# Designing a nanobody against a Paracoccus recombinase family protein

The target is a recombinase family protein from Paracoccus, possibly a single domain of it. Its site combines a partly exposed strand, an adjoining helix with an arginine, and a helical surface mixing hydrophobic and acidic side chains.

Target sequence: MIMRKKRMKLRVAIYAHTSKKRDNIHEQIYNCRIFAIEQGWQTFDIFLDENLLDIRTDRPDLSLLKLEAAAGYFDIVLCDHSDRITPNIWEIRDFLVNLHNCGVRSWSVKEGSLHGMRVWLQETLPDLDNPADG

Starting nanobody: QVQLVESGGGLVQPGGSLRLSCAASGITNDIPYSGWYRQAPGKQRELVARSYRDGRELYADSVKGRFTISRDNDKSTVYLQMNSLKPEDTAVYYCNIRLKYDEFDGTVNSWGQGTQVTVSS

The predicted pose of the binder on its target:
């Protein structure tokens, strides 16, 4: 038997976001689907926010994704690139930490596992709301 | 394409009741996930109530005991019964329904355009 480890049925939440006129929501979803298939992951729920040039940039699907992560509805968040979640390094740190605490792994098509990024950001960026004691 | 149309909003006095409806056109089957969210001026959209396929219901603390989510799968309609309304409930209310994305197993959320609820004397 080749060392084919039996994979748990991993449930994937894909997050896609358009924030610039060049962004393509369908390309992000396609890339994420192909990546998930290559990993042997299960079919996925899609969360997407399109910036329609409103005066406010509400992201209701991202908010819902966070709620469902906390409720245990999926195991993996997958995006095309981490900047689809947010380009702000404090915000991406908080996102990755919060999902990790919910037992959710974060992945990017372009960057691979975001585990290393989470660890690096936790070690490098101060916790503004709870300054580090150690 | 699935379209969500909210209705039932309006002006109501404190202590009054409203029933919001969210009709989903373009579907014919069960609605496995549904929810109501609201947004007051200058605030972010927040959860009001959510119903899950396994029967769990989630309510914001501020509405527990006053609001009830329900659905009618035959009509592809989700409801929010709002009782004992307070001025703090004033907001645009949005319906959210999770539907099959395509022929694969994925799903995607669909959002309505919103209906205004105003609670004032």
């Amino acid at each position: 038997m080749i060392m084919r480890k039996k994979r748990m049925k991993l449930r994937v939440a894909i997050y896609a976001h358009t924030s610039k006129k060049r962004d393509n929501i369908h390309e992000q979803i396609y890339n994420c689907r192909i990546f998930a298939i290559e990993q042997g992951w299960q079919t996925f729920d899609i969360f997407l926010d399109e910036n329609l040039l409103d005066i406010r940039t509400d992201r209701p699907d991202l908010s819902l994704l966070k709620l469902e992560a906390a409720a245990g509805y999926f195991d993996i968040v997958l995006c095309d690139h981490s900047d689809r979640i947010t380009p702000n390094i404090w915000e991406i740190r908080d996102f990755l930490v919060n999902l990790h605490n919910c037992g959710v792994r974060s992945w990017s098509v372009k960057e691979g596992s975001l585990h290393g990024m989470r660890v690096w950001l936790q070690e490098t960026l101060p916790d503004l709301d709870n300054p580090a004691d150690g | 394409q699935v379209q969500l149309v909210e209705s039932g909003g309006g002006l109501v006095q404190p202590g009054g009741s409203l029933r919001l409806s969210c009709a989903a056109s373009g579907i014919t089957n069960d609605i496995p996930y549904s929810g109501w969210y609201r947004q007051a001026p200058g605030k972010q959209r927040e959860l009001v109530a959510r119903s899950y396929r396994d029967g769990r219901e989630l309510y914001a603390d501020s509405v527990k005991g006053r609001f009830t989510i329900s659905r009618d799968n035959d009509k592809s309609t989700v409801y929010l019964q709002m009782n004992s309304l307070k001025p703090e409930d004033t907001a645009v209310y949005y319906c959210n329904i999770r539907l099959k994305y395509d022929e694969f197993d994925g799903t995607v959320n669909s959002w309505g355009q919103g209906t205004q609820v105003t609670v004032s004397s």

All structures here are modeled, so every effect on binding is a prediction rather than a measurement. Numbering runs sequentially along each chain, not by an antibody scheme. Each step makes replacements in the binder, starting from the running best.

## CDR3 and CDR2 across the site

Were the binder to take on tyrosine 101 to tryptophan and asparagine 109 to glutamine, the predicted result would be a loss of binding. In CDR3, Tyr101 rests on target Ile29 and Ile46, while Asn109 hydrogen-bonds to target Asp61. With both enlarged, the binder finds no reliable placement, and either could be responsible.

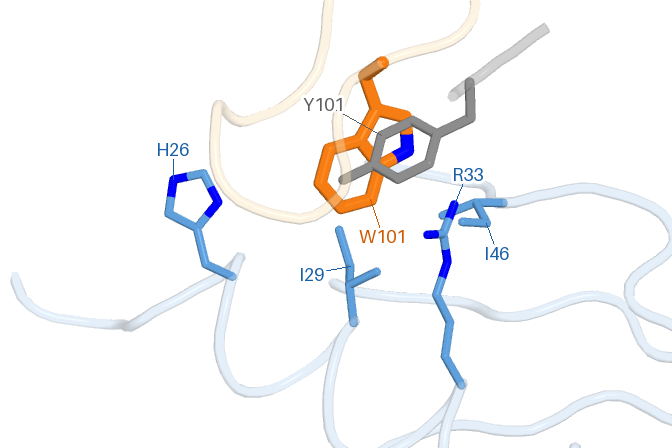
Tyrosine 101 to tryptophan near target Ile29 and Ile46, with the old side chain gray, the new one orange and target residues blue. These views use one predicted model apiece and draw its polar contacts as dashes; some don't hold up in repeat predictions, and the text doesn't count them.

By the model's reckoning, the variant with tyrosine 33 to glycine and tyrosine 52 to arginine binds more strongly than the running best. Position 33, in CDR1, makes no lasting contact either way. In CDR2, Arg52 keeps the tyrosine's contact with target Tyr73 and adds salt bridges to target Asp45 and Glu68. Charge pairing is a plausible cause, though untested alone. Both replacements carry forward.

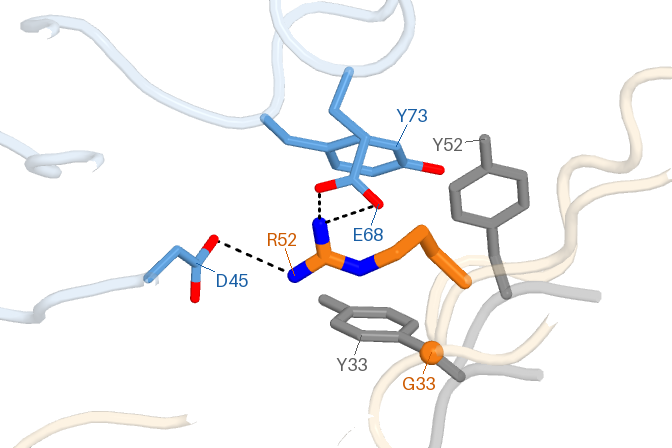
Tyrosine 52 to arginine and tyrosine 33 to glycine, with target Asp45, Glu68 and Tyr73.

## Along the target's strand

Together, asparagine 96 to isoleucine and threonine 107 to leucine in CDR3 are predicted to weaken binding. Position 96 only grazes target Leu64 in either form. Leu107 keeps the backbone pairing with target Ile46 but loses that with Phe44, along with threonine's hydrogen bond to target Asp45, which may explain the decline.

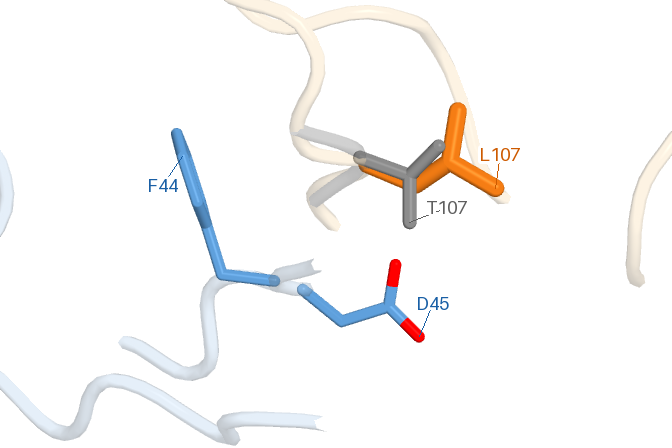
Threonine 107 to leucine beside target Phe44 and Asp45.

The variant with arginine 98 to lysine and threonine 107 to asparagine performs about on par with the running best in the model. Arg98, in CDR3, forms a salt bridge with target Asp45 and a hydrogen bond to the target's Ile46 backbone. Both new residues merely brush the strand, so the contacts do not explain the tie. Neither is kept.

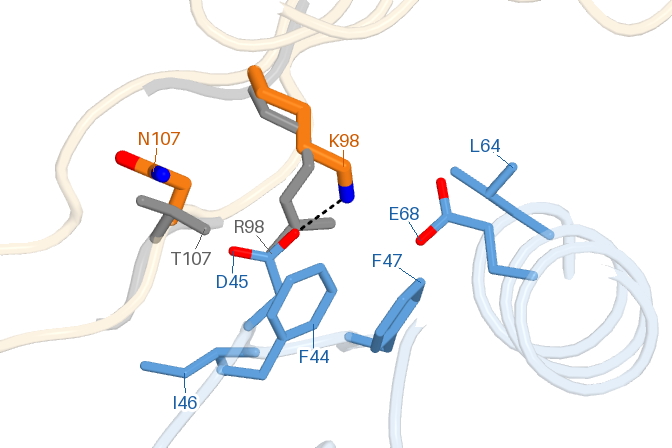
Arginine 98 to lysine and threonine 107 to asparagine near target Phe44, Asp45 and Ile46.

Leucine 58 to phenylalanine with valine 108 to tyrosine, versus the running best: predicted weaker. In CDR2, Phe58 settles against target Leu67. In CDR3, however, Tyr108 loses valine's hold on target Ile46 and Leu48, and the binder shifts. The ring may be too bulky there.

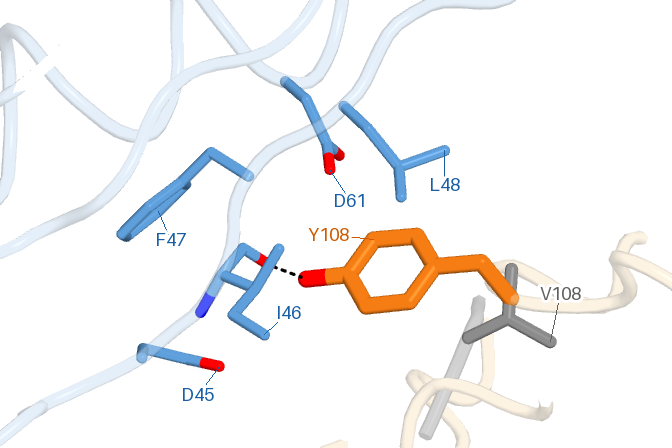
Valine 108 to tyrosine near target Ile46 and Leu48, with the old binder laid onto the new pose.

Were the binder to take on arginine 98 to leucine alone, the expected result would be a large loss of binding. Leucine cannot reproduce arginine's bonds to target Asp45 and Ile46, and no dependable pose emerges. Since lysine was tolerated in its pair, positive charge seems to matter here.

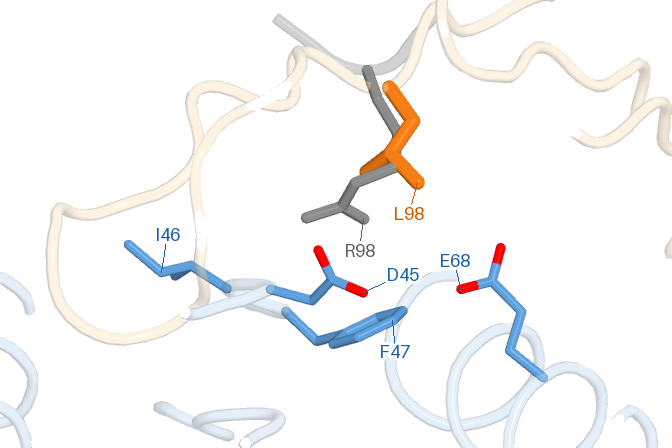
Arginine 98 to leucine near target Asp45 and Ile46, with the variant laid onto the earlier design's pose.

## Polar contacts and the Arg33 helix

The model rates the variant with aspartate 54 to tryptophan and aspartate 105 to phenylalanine a weaker binder than the running best. In CDR2, Trp54 gives up aspartate's hydrogen bond and packing with target Tyr73. In CDR3, Phe105 leans on target Arg33 but loses a backbone hydrogen bond to it and contact with target Phe44. Either loss could contribute.

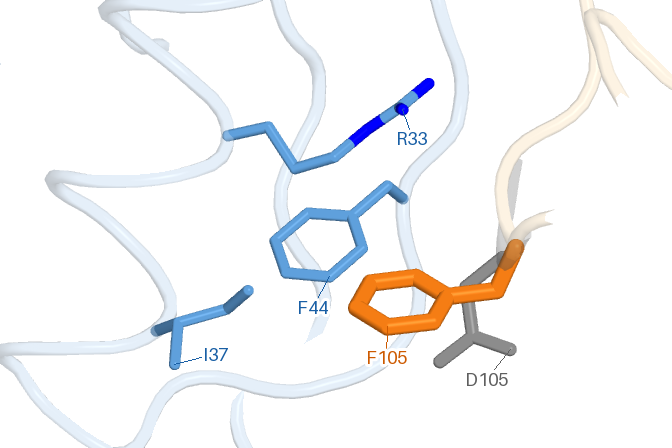
Aspartate 105 to phenylalanine near target Arg33 and Phe44.

What arginine 52 to threonine and asparagine 109 to arginine do to predicted binding is weaken it sharply. No convincing pose remains. Threonine lacks the charge and reach to bridge target Asp45 and Glu68, while arginine may be too long for asparagine's place beside target Asp61. The two effects cannot be separated.

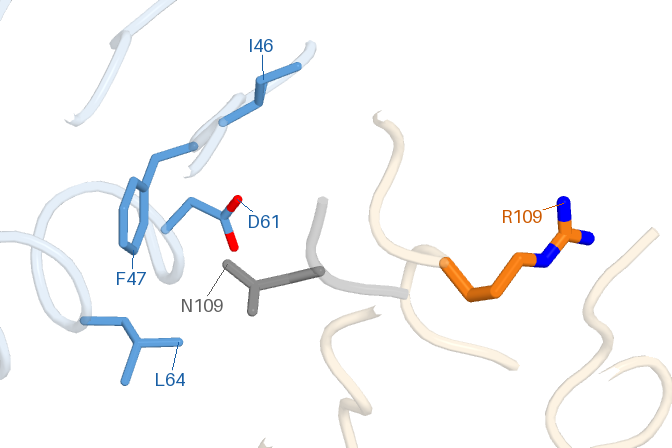
Asparagine 109 to arginine near target Asp61, with the variant laid onto the earlier design's pose.

Against the target, the variant with phenylalanine 104 to tyrosine and glycine 106 to phenylalanine is modeled to perform worse than the running best. Both CDR3 positions go from glancing contact to packing against target Arg33, and Phe106 also reaches target Ile29, Phe44 and Ile46. Yet binder Asp105 loses its contacts with target Arg33 and Phe44, so the extra bulk may disturb the loop.

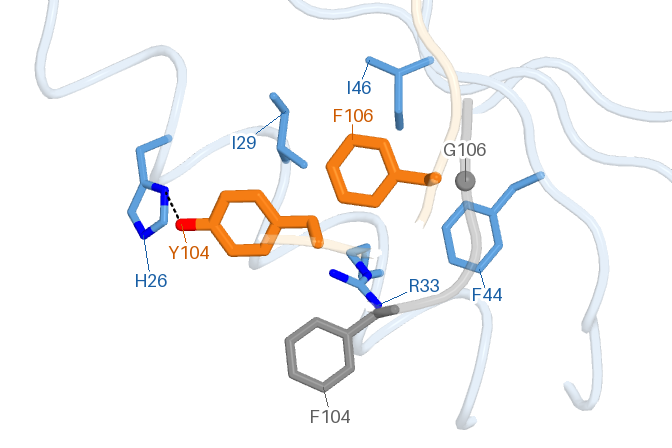
Glycine 106 to phenylalanine and phenylalanine 104 to tyrosine, with target Ile29, Arg33, Phe44 and Ile46.

Glycine 106 to tryptophan alone, versus the running best: computed to be weaker. The indole lies against target Arg33 and Ile46, but binder Asp105 again loses its backbone hydrogen bond to target Arg33. Glycine may permit a loop shape that larger residues resist.

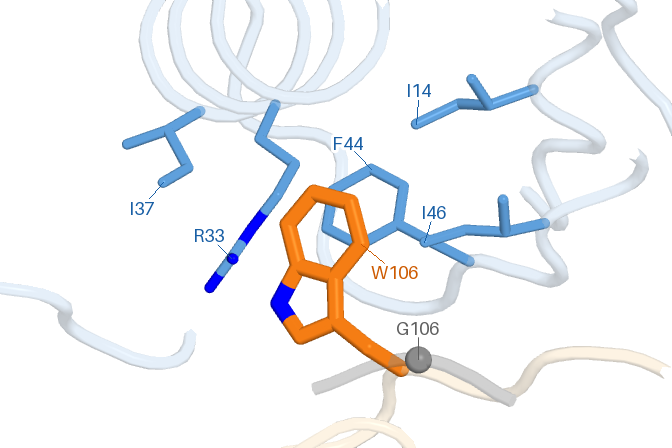
Glycine 106 to tryptophan near target Arg33 and Ile46.

## The Leu64 helix and the CDR3 loop

Were the binder to take on arginine 50 to tryptophan and lysine 100 to leucine, the predicted result would be improved binding. In CDR2, Trp50 keeps arginine's contact with target Leu64 but drops its salt bridge to target Glu68. CDR3 position 100 makes no steady contact before or after. The binder shifts, bringing its framework Leu47 onto target Ser63 and Leu64. Better hydrophobic packing may be the reason, though neither replacement is isolated. Both carry forward.

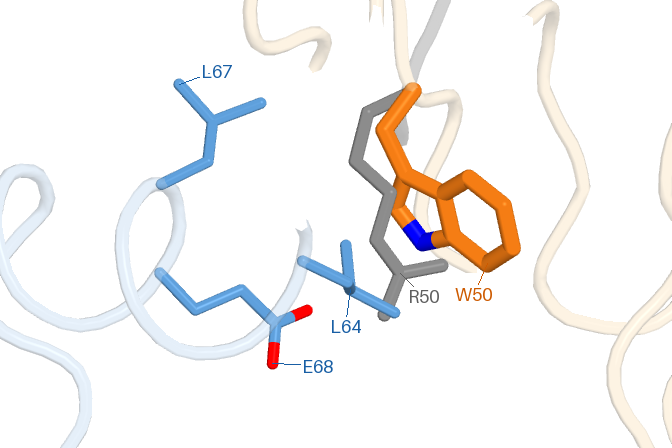
Arginine 50 to tryptophan beside target Leu64, Leu67 and Glu68.

By the model's reckoning, the variant with aspartate 105 to glycine and threonine 107 to isoleucine binds more weakly than the running best. In the shifted pose, position 105 has no steady contact and position 107 only skims the target's strand, before and after. The contacts offer little explanation.

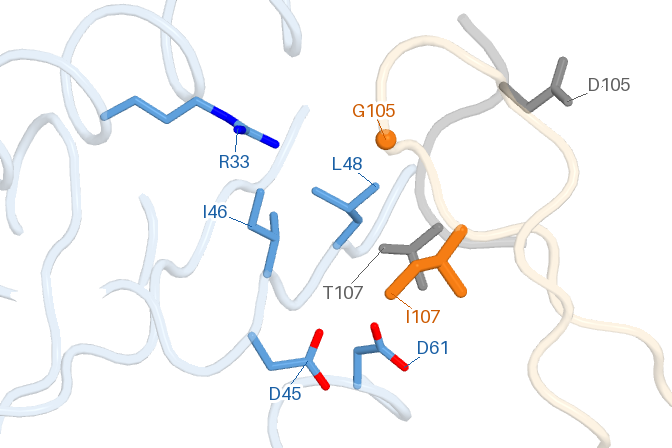
Threonine 107 to isoleucine and aspartate 105 to glycine near target Arg33, Ile46 and Leu48.

On its own, aspartate 105 to glycine leaves predicted binding about as it is. Aspartate has no lasting contact to lose, and glycine only brushes target Arg33 and Ile46. The running best keeps Asp105.

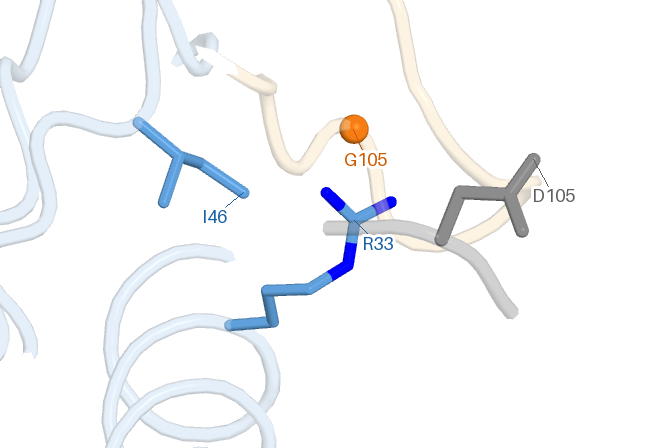
Aspartate 105 to glycine near target Arg33 and Ile46, with the old binder laid onto the new pose.

The variant with only threonine 107 to isoleucine performs worse than the running best in the model, implicating this replacement in the paired loss. Isoleucine gains packing on target Leu48, so contacts do not account for the drop. Given the earlier leucine and asparagine variants, this position seems to prefer a small polar residue.

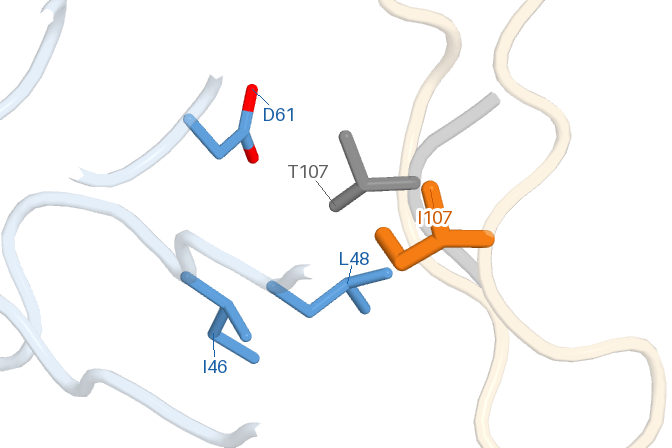
Threonine 107 to isoleucine near target Ile46, Leu48 and Asp61.

## Around Tyr73 and His26

Leucine 58 to phenylalanine alone, versus the running best: predicted stronger. Leucine now touches target Leu67, Glu68, Ala71 and Tyr73, and the ring keeps all but the acid, apparently suiting this largely hydrophobic patch. Binder Trp50 gains a hydrogen bond to target Glu68, and framework Arg45 engages target Asp58 and Pro60. Phe58 carries forward. This points to Tyr108 as the earlier pair's liability, although the surrounding design has since changed.

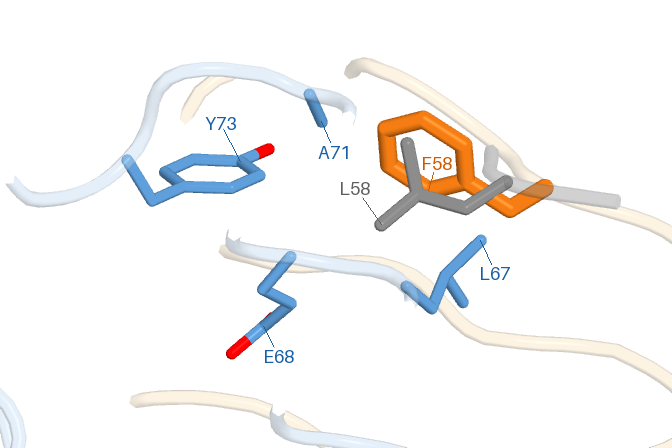
Leucine 58 to phenylalanine against target Leu67, Ala71 and Tyr73.

Were the binder to take on glycine 106 to leucine, the modeled result would be a large loss of binding. Leucine presses on target His26, which glycine only grazes, while binder Val108 comes off target Ile46 and Leu48. Once more, a side chain here appears to cost a neighbor its contacts.

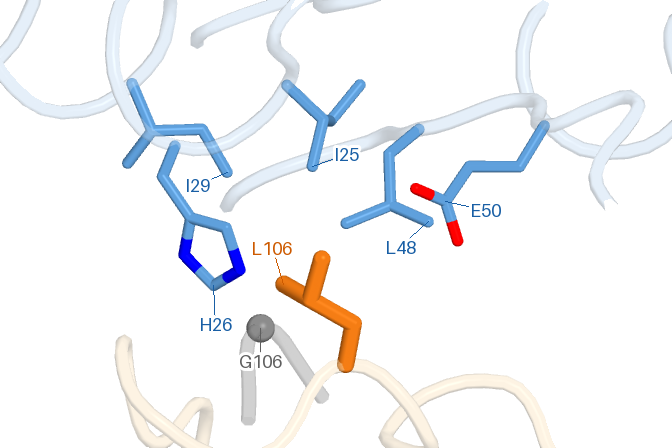
Glycine 106 to leucine near target His26 and Leu48.

By the model's reckoning, the phenylalanine 58 to aspartate variant is a far weaker binder than the running best. Aspartate abandons target Leu67 and Ala71 and scarcely reaches Tyr73. Binder Asp54 also loses target Tyr73, and binder Arg52 its salt bridge to target Asp45. A short, charged side chain probably cannot anchor CDR2 on this patch.

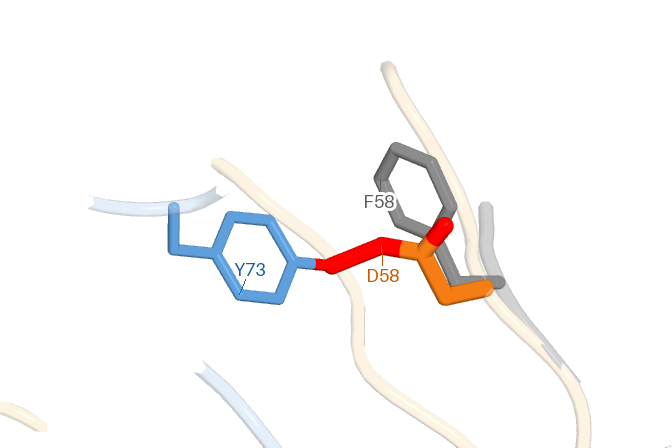
Phenylalanine 58 to aspartate near target Tyr73, with the old binder laid onto the new pose.

## What this target wants from a binder

The best design carries Gly33, Trp50, Arg52, Phe58 and Leu100. It is predicted to bind far better than the starting nanobody, with a confidently modeled interface.

Final nanobody: QVQLVESGGGLVQPGGSLRLSCAASGITNDIPGSGWYRQAPGKQRELVAWSRRDGREFYADSVKGRFTISRDNDKSTVYLQMNSLKPEDTAVYYCNIRLLYDEFDGTVNSWGQGTQVTVSS

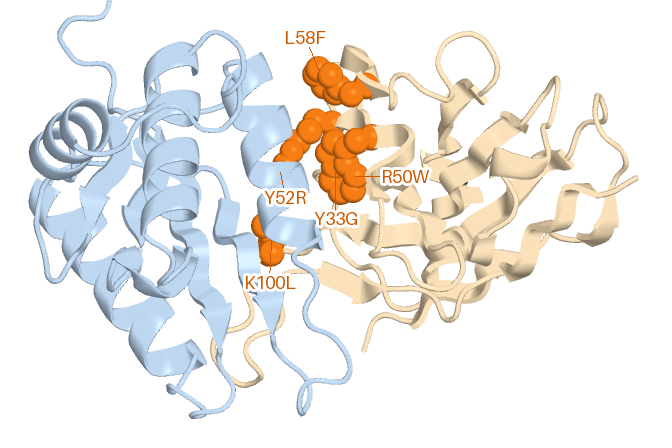
The final complex, with the target pale blue, the binder pale orange and side chains that differ from the start as orange spheres.

The predictions favor positive charge at binder position 98 and, on evidence from paired replacements, at 52, facing target Asp45, Asp61 and Glu68. They favor aromatic cover over target Leu64, Leu67, Ala71 and Tyr73, most clearly from binder Phe58 and probably from Trp50. The binder also retains Tyr101 and Val108 against target Ile46, and the short polar Asp54 and Asn109 bonded to target Tyr73 and Asp61 respectively, though none of these is tested alone.

In the binder, the predictions argue against replacing Gly106 with anything bulky, placing hydrophobic residues at 98 or 107, or putting an acid at 58. Extra contact in CDR3 is not enough when it unseats the neighboring residues.